Side-chain replacements in a nanobody modelled against FKBP2

The target was the peptidyl-prolyl cis-trans isomerase FKBP2, with the sequence MRLSWFRVLTVLSICLSAVATATGAEGKRKLQIGVKKRVDHCPIKSRKGDVLHMHYTGKLEDGTEFDSSLPQNQPFVFSLGTGQVIKGWDQGLLGMCEGEKRKLVIPSELGYGERGAPPKIPGGATLVFEVELLKIERRTEL

The starting nanobody, numbered sequentially like the target, was DVQLQASGGGSVQAGGSLRLSCVASQNIFMFYELGWYRQVPGSQRERVALIAFSSTYYAGSVEGRFTISRDNAKNSIYLQMNNLKPEDSAVYYCRARLYNDYWGQGTQVTVSS

All structures and effects on binding were computed predictions rather than measurements.

The first design carried M30L in CDR1, where Met30 had packed against the target's Val85, Ile86, Trp89 and Phe129 and made a backbone hydrogen bond to its Tyr112. Once M30L was introduced, the predicted interaction strengthened, and this became the parent sequence. The pose shifted: Leu30 lay against the target's Tyr56, Phe76 and Trp89, while the binder's Phe31 moved onto Val85, Ile86 and Trp89. Some contacts were lost elsewhere, but the gain probably came from the two neighbours sharing this hydrophobic pocket.

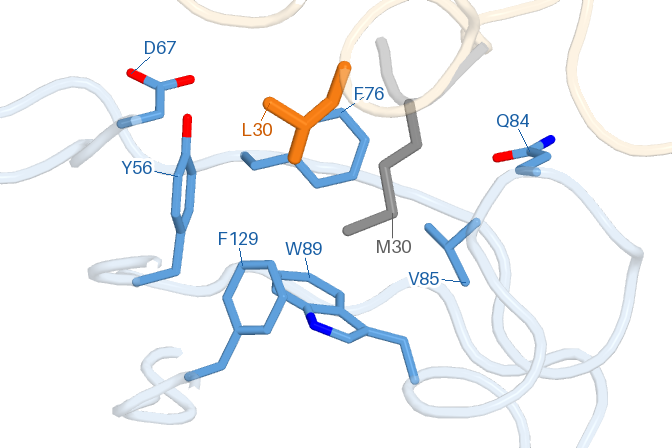
M30L, with the old side chain in gray, the new one in orange and target residues, including Tyr56, Phe76 and Trp89, in blue. Throughout, dashed lines are the polar contacts of just the one model drawn; a bond that most other predictions lack is treated as absent in the text.

L30W then replaced the leucine resting on those three aromatic target residues. With tryptophan in place, the binder was predicted to bind far worse, and Leu30 was kept. No reliable pose emerged, perhaps because the rigid indole was too large for the space.

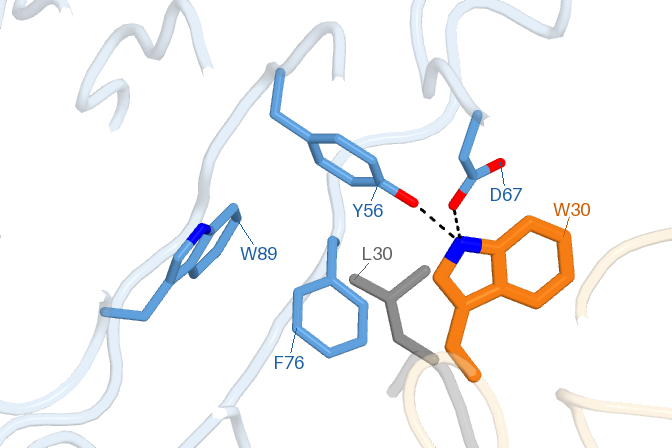
L30W beside the target's Tyr56, Phe76 and Trp89.

In CDR2, S54L removed a serine hydrogen-bonded to the backbone of the target's Phe66. Its computed effect was roughly neutral, and the parent sequence stood. Leu54 packed against the target's Asp67, which may have offset the lost bond.

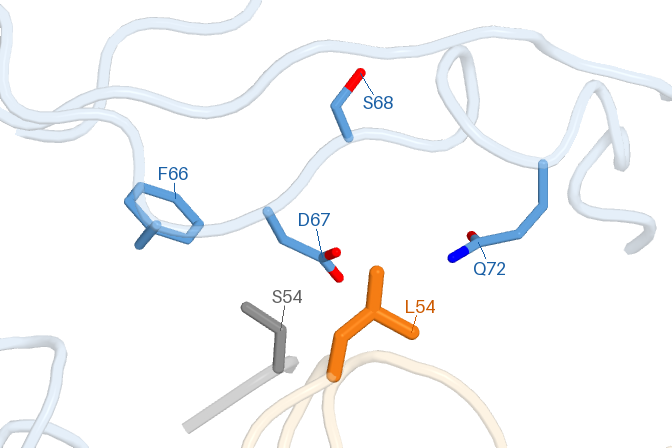
S54L near the target's Phe66 and Asp67.

L98W altered a CDR3 leucine that touched the target's Tyr112 and bonded through its backbone to Arg115. Predicted binding, given L98W, dropped sharply, and the replacement was discarded. The complex could not be modelled with confidence, suggesting little room for a bulky ring.

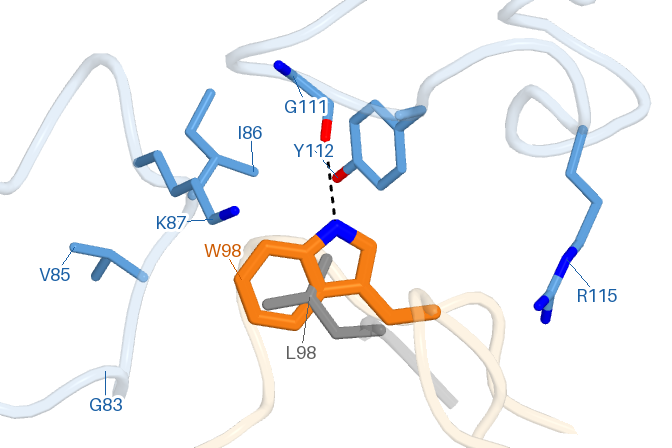
L98W with the target's Ile86, Tyr112 and Arg115.

L98Y was tried at the same leucine, beside the target's Tyr112 and Arg115. Binding fell steeply, according to the model, so Leu98 remained. Again there was no dependable pose; even the smaller aromatic apparently fitted poorly.

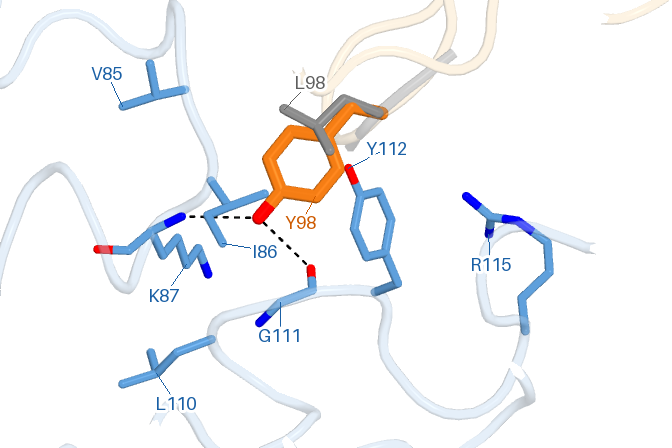
L98Y with the target's Ile86, Tyr112 and Arg115.

Y57N/R97W combined two replacements. Tyr57 in CDR2 had no consistent contact with the target, whereas Arg97 in CDR3 lay against the target's like-charged Arg115. Once both were introduced, the modelled interaction grew stronger, and both entered the parent sequence. Asn57 likewise made no lasting contact, and Trp97 packed on Arg115. Exchanging charge repulsion for an aromatic face suited to a cation was a plausible explanation, although neither replacement was tested alone.

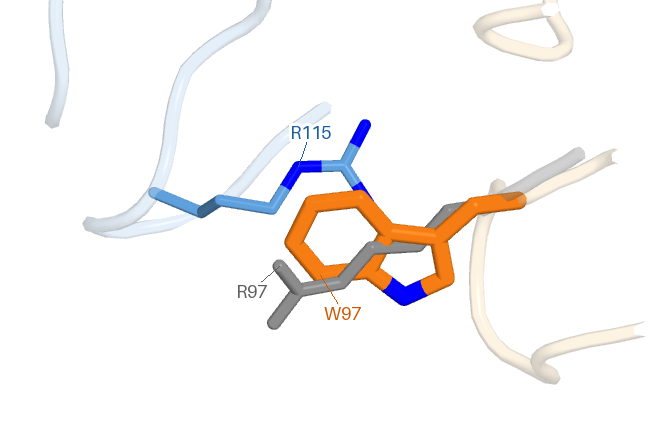
R97W next to the target's Arg115.

F31S/Y32F changed adjacent CDR1 residues. Phe31 had packed among the target's Val85, Ile86, Trp89, Tyr112 and Phe129, with a backbone hydrogen bond to Tyr112, and Tyr32 had bonded to the backbone of the target's Gly83. This design was expected to bind much more weakly and was set aside. It gave no trustworthy pose. Serine would leave the pocket underfilled and phenylalanine lacks tyrosine's hydroxyl, but the two effects could not be separated.

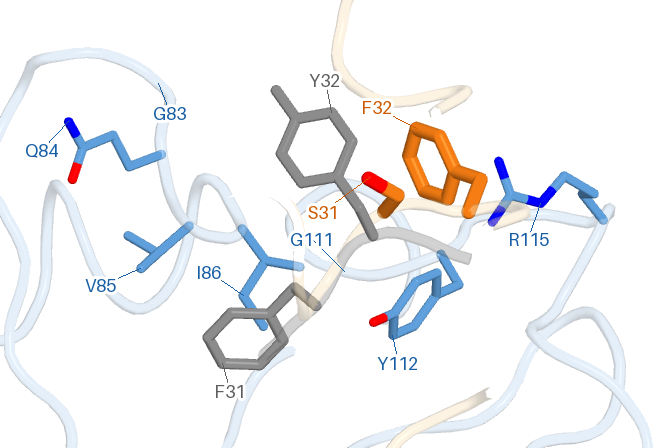
F31S/Y32F laid onto the earlier design's pose, with the target's Gly83, Val85, Ile86 and Tyr112.

S54H returned to Ser54, which now only grazed the target's Phe66 and Lys120. The computed effect was approximately neutral, and serine was retained. His54 formed a hydrogen bond to the target's Asp67, possibly too exposed to water to add much.

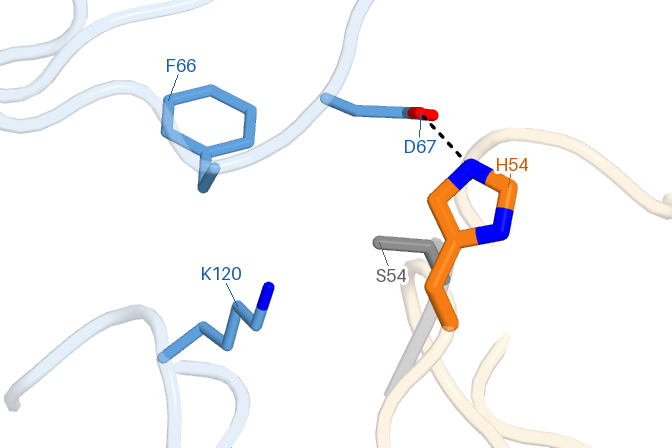
S54H among the target's Phe66, Asp67 and Lys120.

F53V shortened a CDR2 side chain that contacted the target's Phe66, Asp67, Tyr112 and Ile121. Predicted binding declined with this replacement, and Phe53 stayed. Val53 still touched Phe66 and Ile121 and gained packing and a backbone hydrogen bond with the target's Lys120, but it lost Asp67 and Tyr112. The ring's reach seemed to matter more than the added bond.

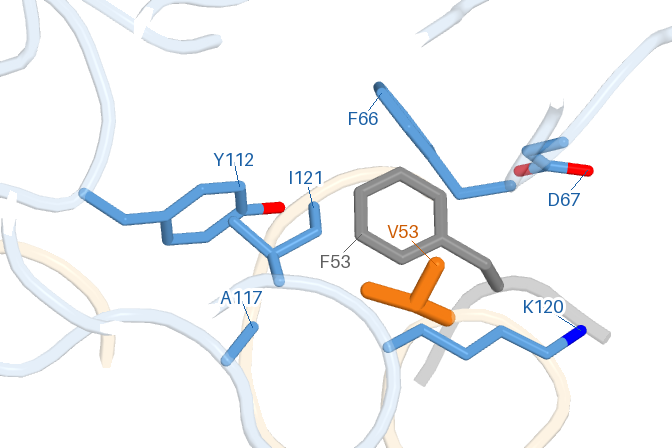
F53V with the target's Phe66, Asp67, Tyr112, Lys120 and Ile121.

S54L was tried again, now in the parent sequence where Ser54 lightly brushed the target's Phe66 and Lys120. Modelled binding dropped, and the design was not pursued. Leu54 found no stable partner this time, so its earlier neutrality may have depended on reaching the target's Asp67.

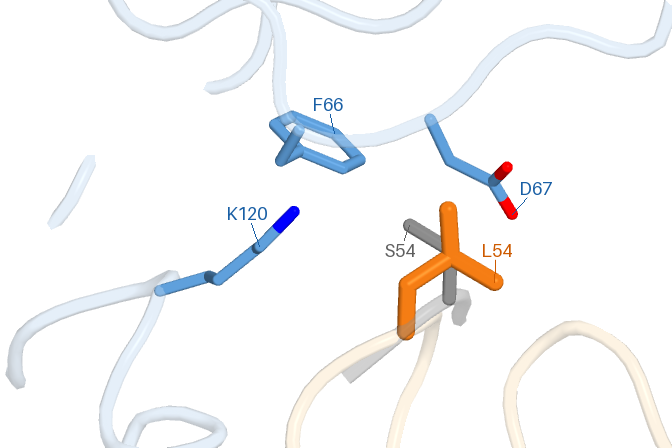
S54L near the target's Phe66, Asp67 and Lys120.

Y99W replaced a CDR3 tyrosine that packed on the target's Ile86 and Lys87 and hydrogen-bonded to the backbones of Lys87 and Gly111. Once it was introduced, the predicted interaction weakened greatly, leaving the parent sequence unchanged. Trp99 kept the packing but bonded instead to the backbones of the target's Gly83 and Val85, while the binder's Asn27, Leu30 and Leu98 lost contacts. The larger ring probably disturbed the seating of both loops.

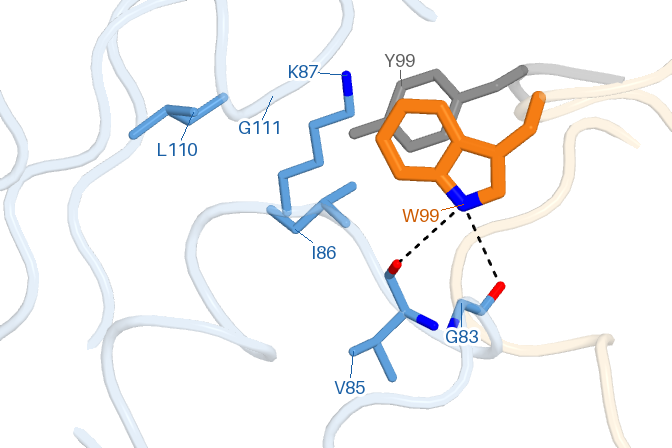
Y99W with the target's Gly83, Val85, Ile86, Lys87 and Gly111.

L98I exchanged Leu98 for its isomer, at a site then touching the target's Ile86 and Tyr112 and bonded through the backbone to Arg115. With isoleucine in place, the binder was predicted to bind far worse, and leucine was kept. The packing survived and the binder's Glu33 gained a salt bridge to Arg115, but the backbone bond disappeared. Branching nearer the backbone may have strained the loop, although the contacts hardly explained so large a loss.

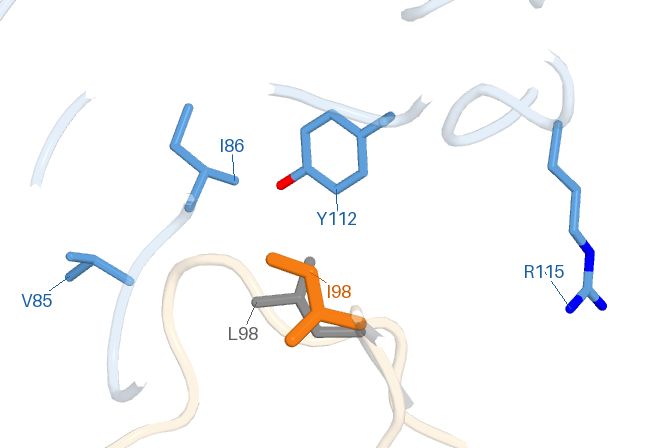
L98I beside the target's Ile86, Tyr112 and Arg115.

I28A trimmed a CDR1 residue that made only marginal contact with the target's Gln84. The prediction was favorable, and this design became the parent sequence. Ala28 packed against the target's Phe76, Phe78 and Gln84, suggesting that a smaller side chain let the loop settle closer. Elsewhere in the binder, Glu33 formed a salt bridge with the target's Arg115 and Trp97 reached its Tyr112. Against this, Arg95 approached the like-charged Arg115, Asn27 lost its hold on the target's Phe76 and Val77, and Leu98 left Ile86.

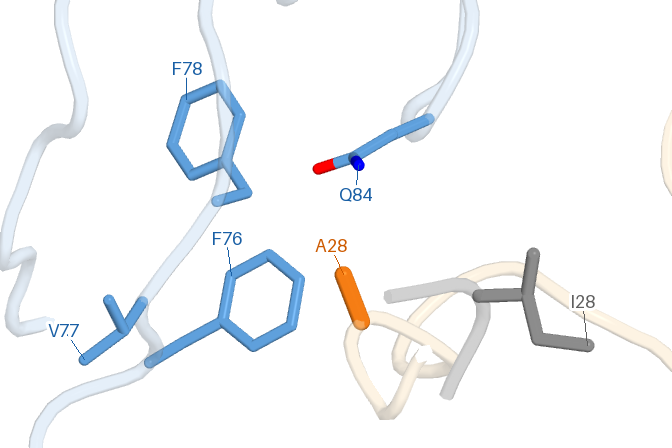
I28A with the target's Phe76, Phe78 and Gln84.

F31W/Y99T altered both Phe31, in the target's pocket around Trp89, and Tyr99, which lay on the target's Ile86 and Lys87 and bonded to the Lys87 and Gly111 backbones. Predicted binding, given this pair, fell heavily, and neither replacement was kept. No credible pose was obtained. Crowding at position 31, lost reach at position 99, or both could have been responsible.

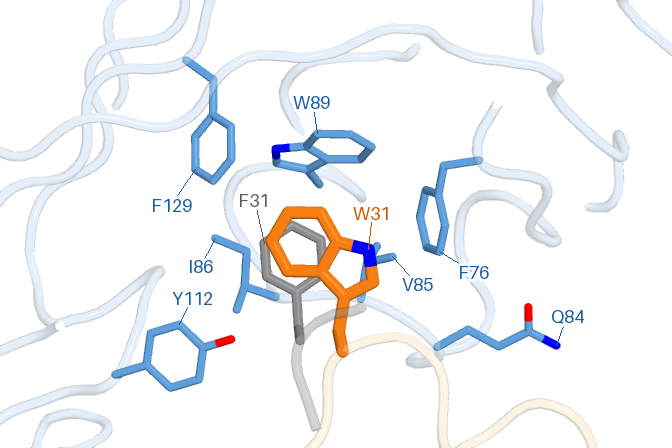
F31W among the target's Val85, Ile86, Trp89, Tyr112 and Phe129.

F29W/A52G was tried at two peripheral sites, Phe29 in CDR1 skimming the target's Phe76 and Ala52 in CDR2 skimming its Pro118. Binding dropped markedly in the model, and the parent sequence stood. The pose was uncertain, and such slight original contacts did not account for the result; either replacement might have changed the shape of its loop.

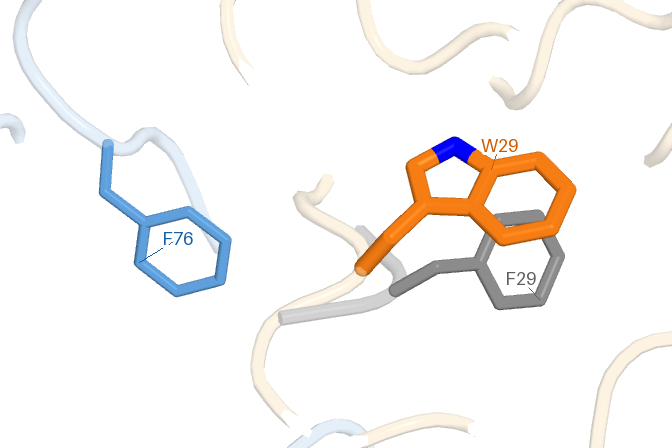
F29W beside the target's Phe76.

F31Y added a hydroxyl to the ring enclosed by the target's Val85, Ile86, Trp89, Tyr112 and Phe129. Once it was introduced, the computed interaction became far weaker, and Phe31 was retained. No well-defined pose remained. Together with the earlier paired replacements, this suggested a pocket closely matched to phenylalanine in both size and nonpolar character.

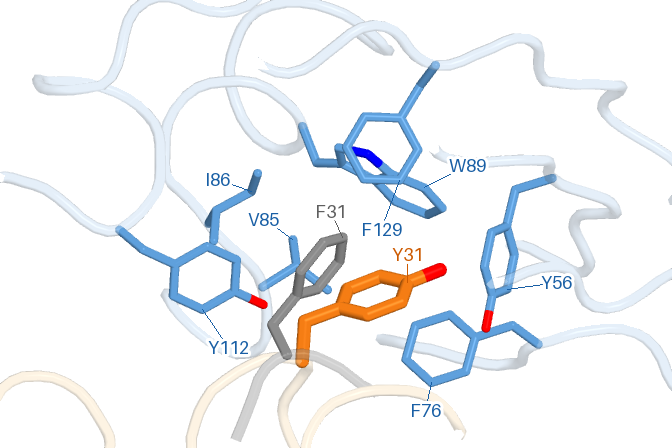
F31Y with the target's Val85, Ile86, Trp89, Tyr112 and Phe129.

W97L replaced the indole lying against the target's Tyr112 and Arg115. With leucine there, the binder was expected to bind worse, and Trp97 stayed. Leu97 touched only Arg115. The binder's Leu98 regained Tyr112 and its backbone bond to Arg115, and Arg95 no longer lay near that arginine, but the Glu33 salt bridge was lost. Since leucine is also uncharged, tryptophan appeared to offer more than relief from repulsion, probably through its broad aromatic surface.

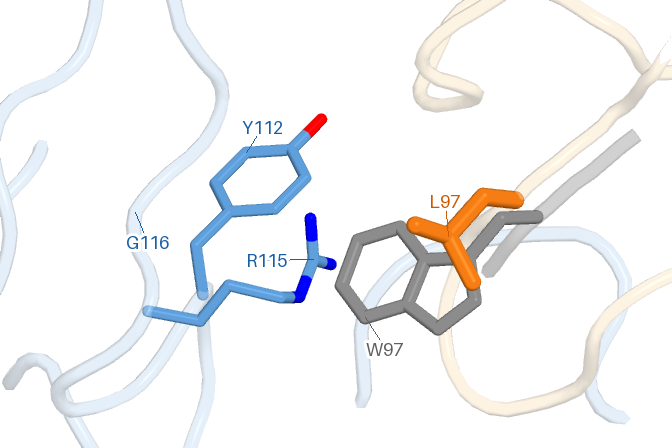
W97L near the target's Tyr112 and Arg115.

The best design overall carried I28A/M30L/Y57N/R97W. It had a confidently modelled interface and was predicted to bind far better than the starting nanobody. Its sequence was DVQLQASGGGSVQAGGSLRLSCVASQNAFLFYELGWYRQVPGSQRERVALIAFSSTNYAGSVEGRFTISRDNAKNSIYLQMNNLKPEDSAVYYCRAWLYNDYWGQGTQVTVSS

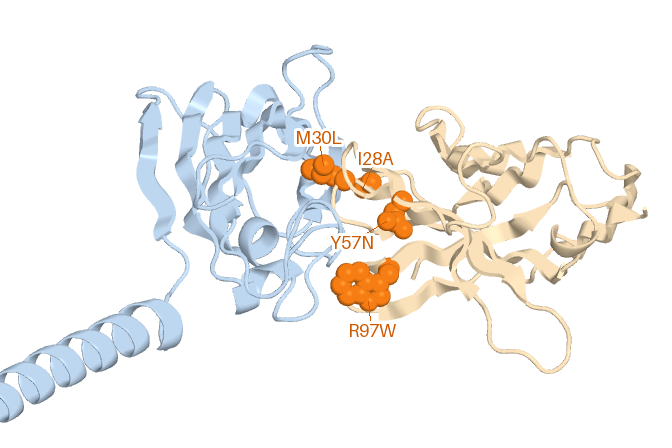
The whole final complex, with the target in pale blue, the binder in pale orange and side chains differing from the start as orange spheres.

The predictions favored a binder that filled the target's hydrophobic pocket closely. In CDR1 this meant phenylalanine at position 31 against Val85, Ile86, Trp89, Tyr112 and Phe129, leucine at 30 against Tyr56, Phe76 and Trp89, and a small residue at 28 beside Phe76 and Phe78. Around the pocket, they favored the binder's Phe53 spanning the target's Phe66 and Tyr112, its Tyr99 bonding to the Lys87 and Gly111 backbones, and leucine at 98. The target's Arg115 was best met by tryptophan at 97, with the binder's Glu33 nearby. Position 54 offered no gain with either residue tested. The replacements to avoid, on these predictions, were tryptophan at 30 or 99, tyrosine at 31, aromatics or isoleucine at 98, and smaller aliphatic side chains at 53 or 97.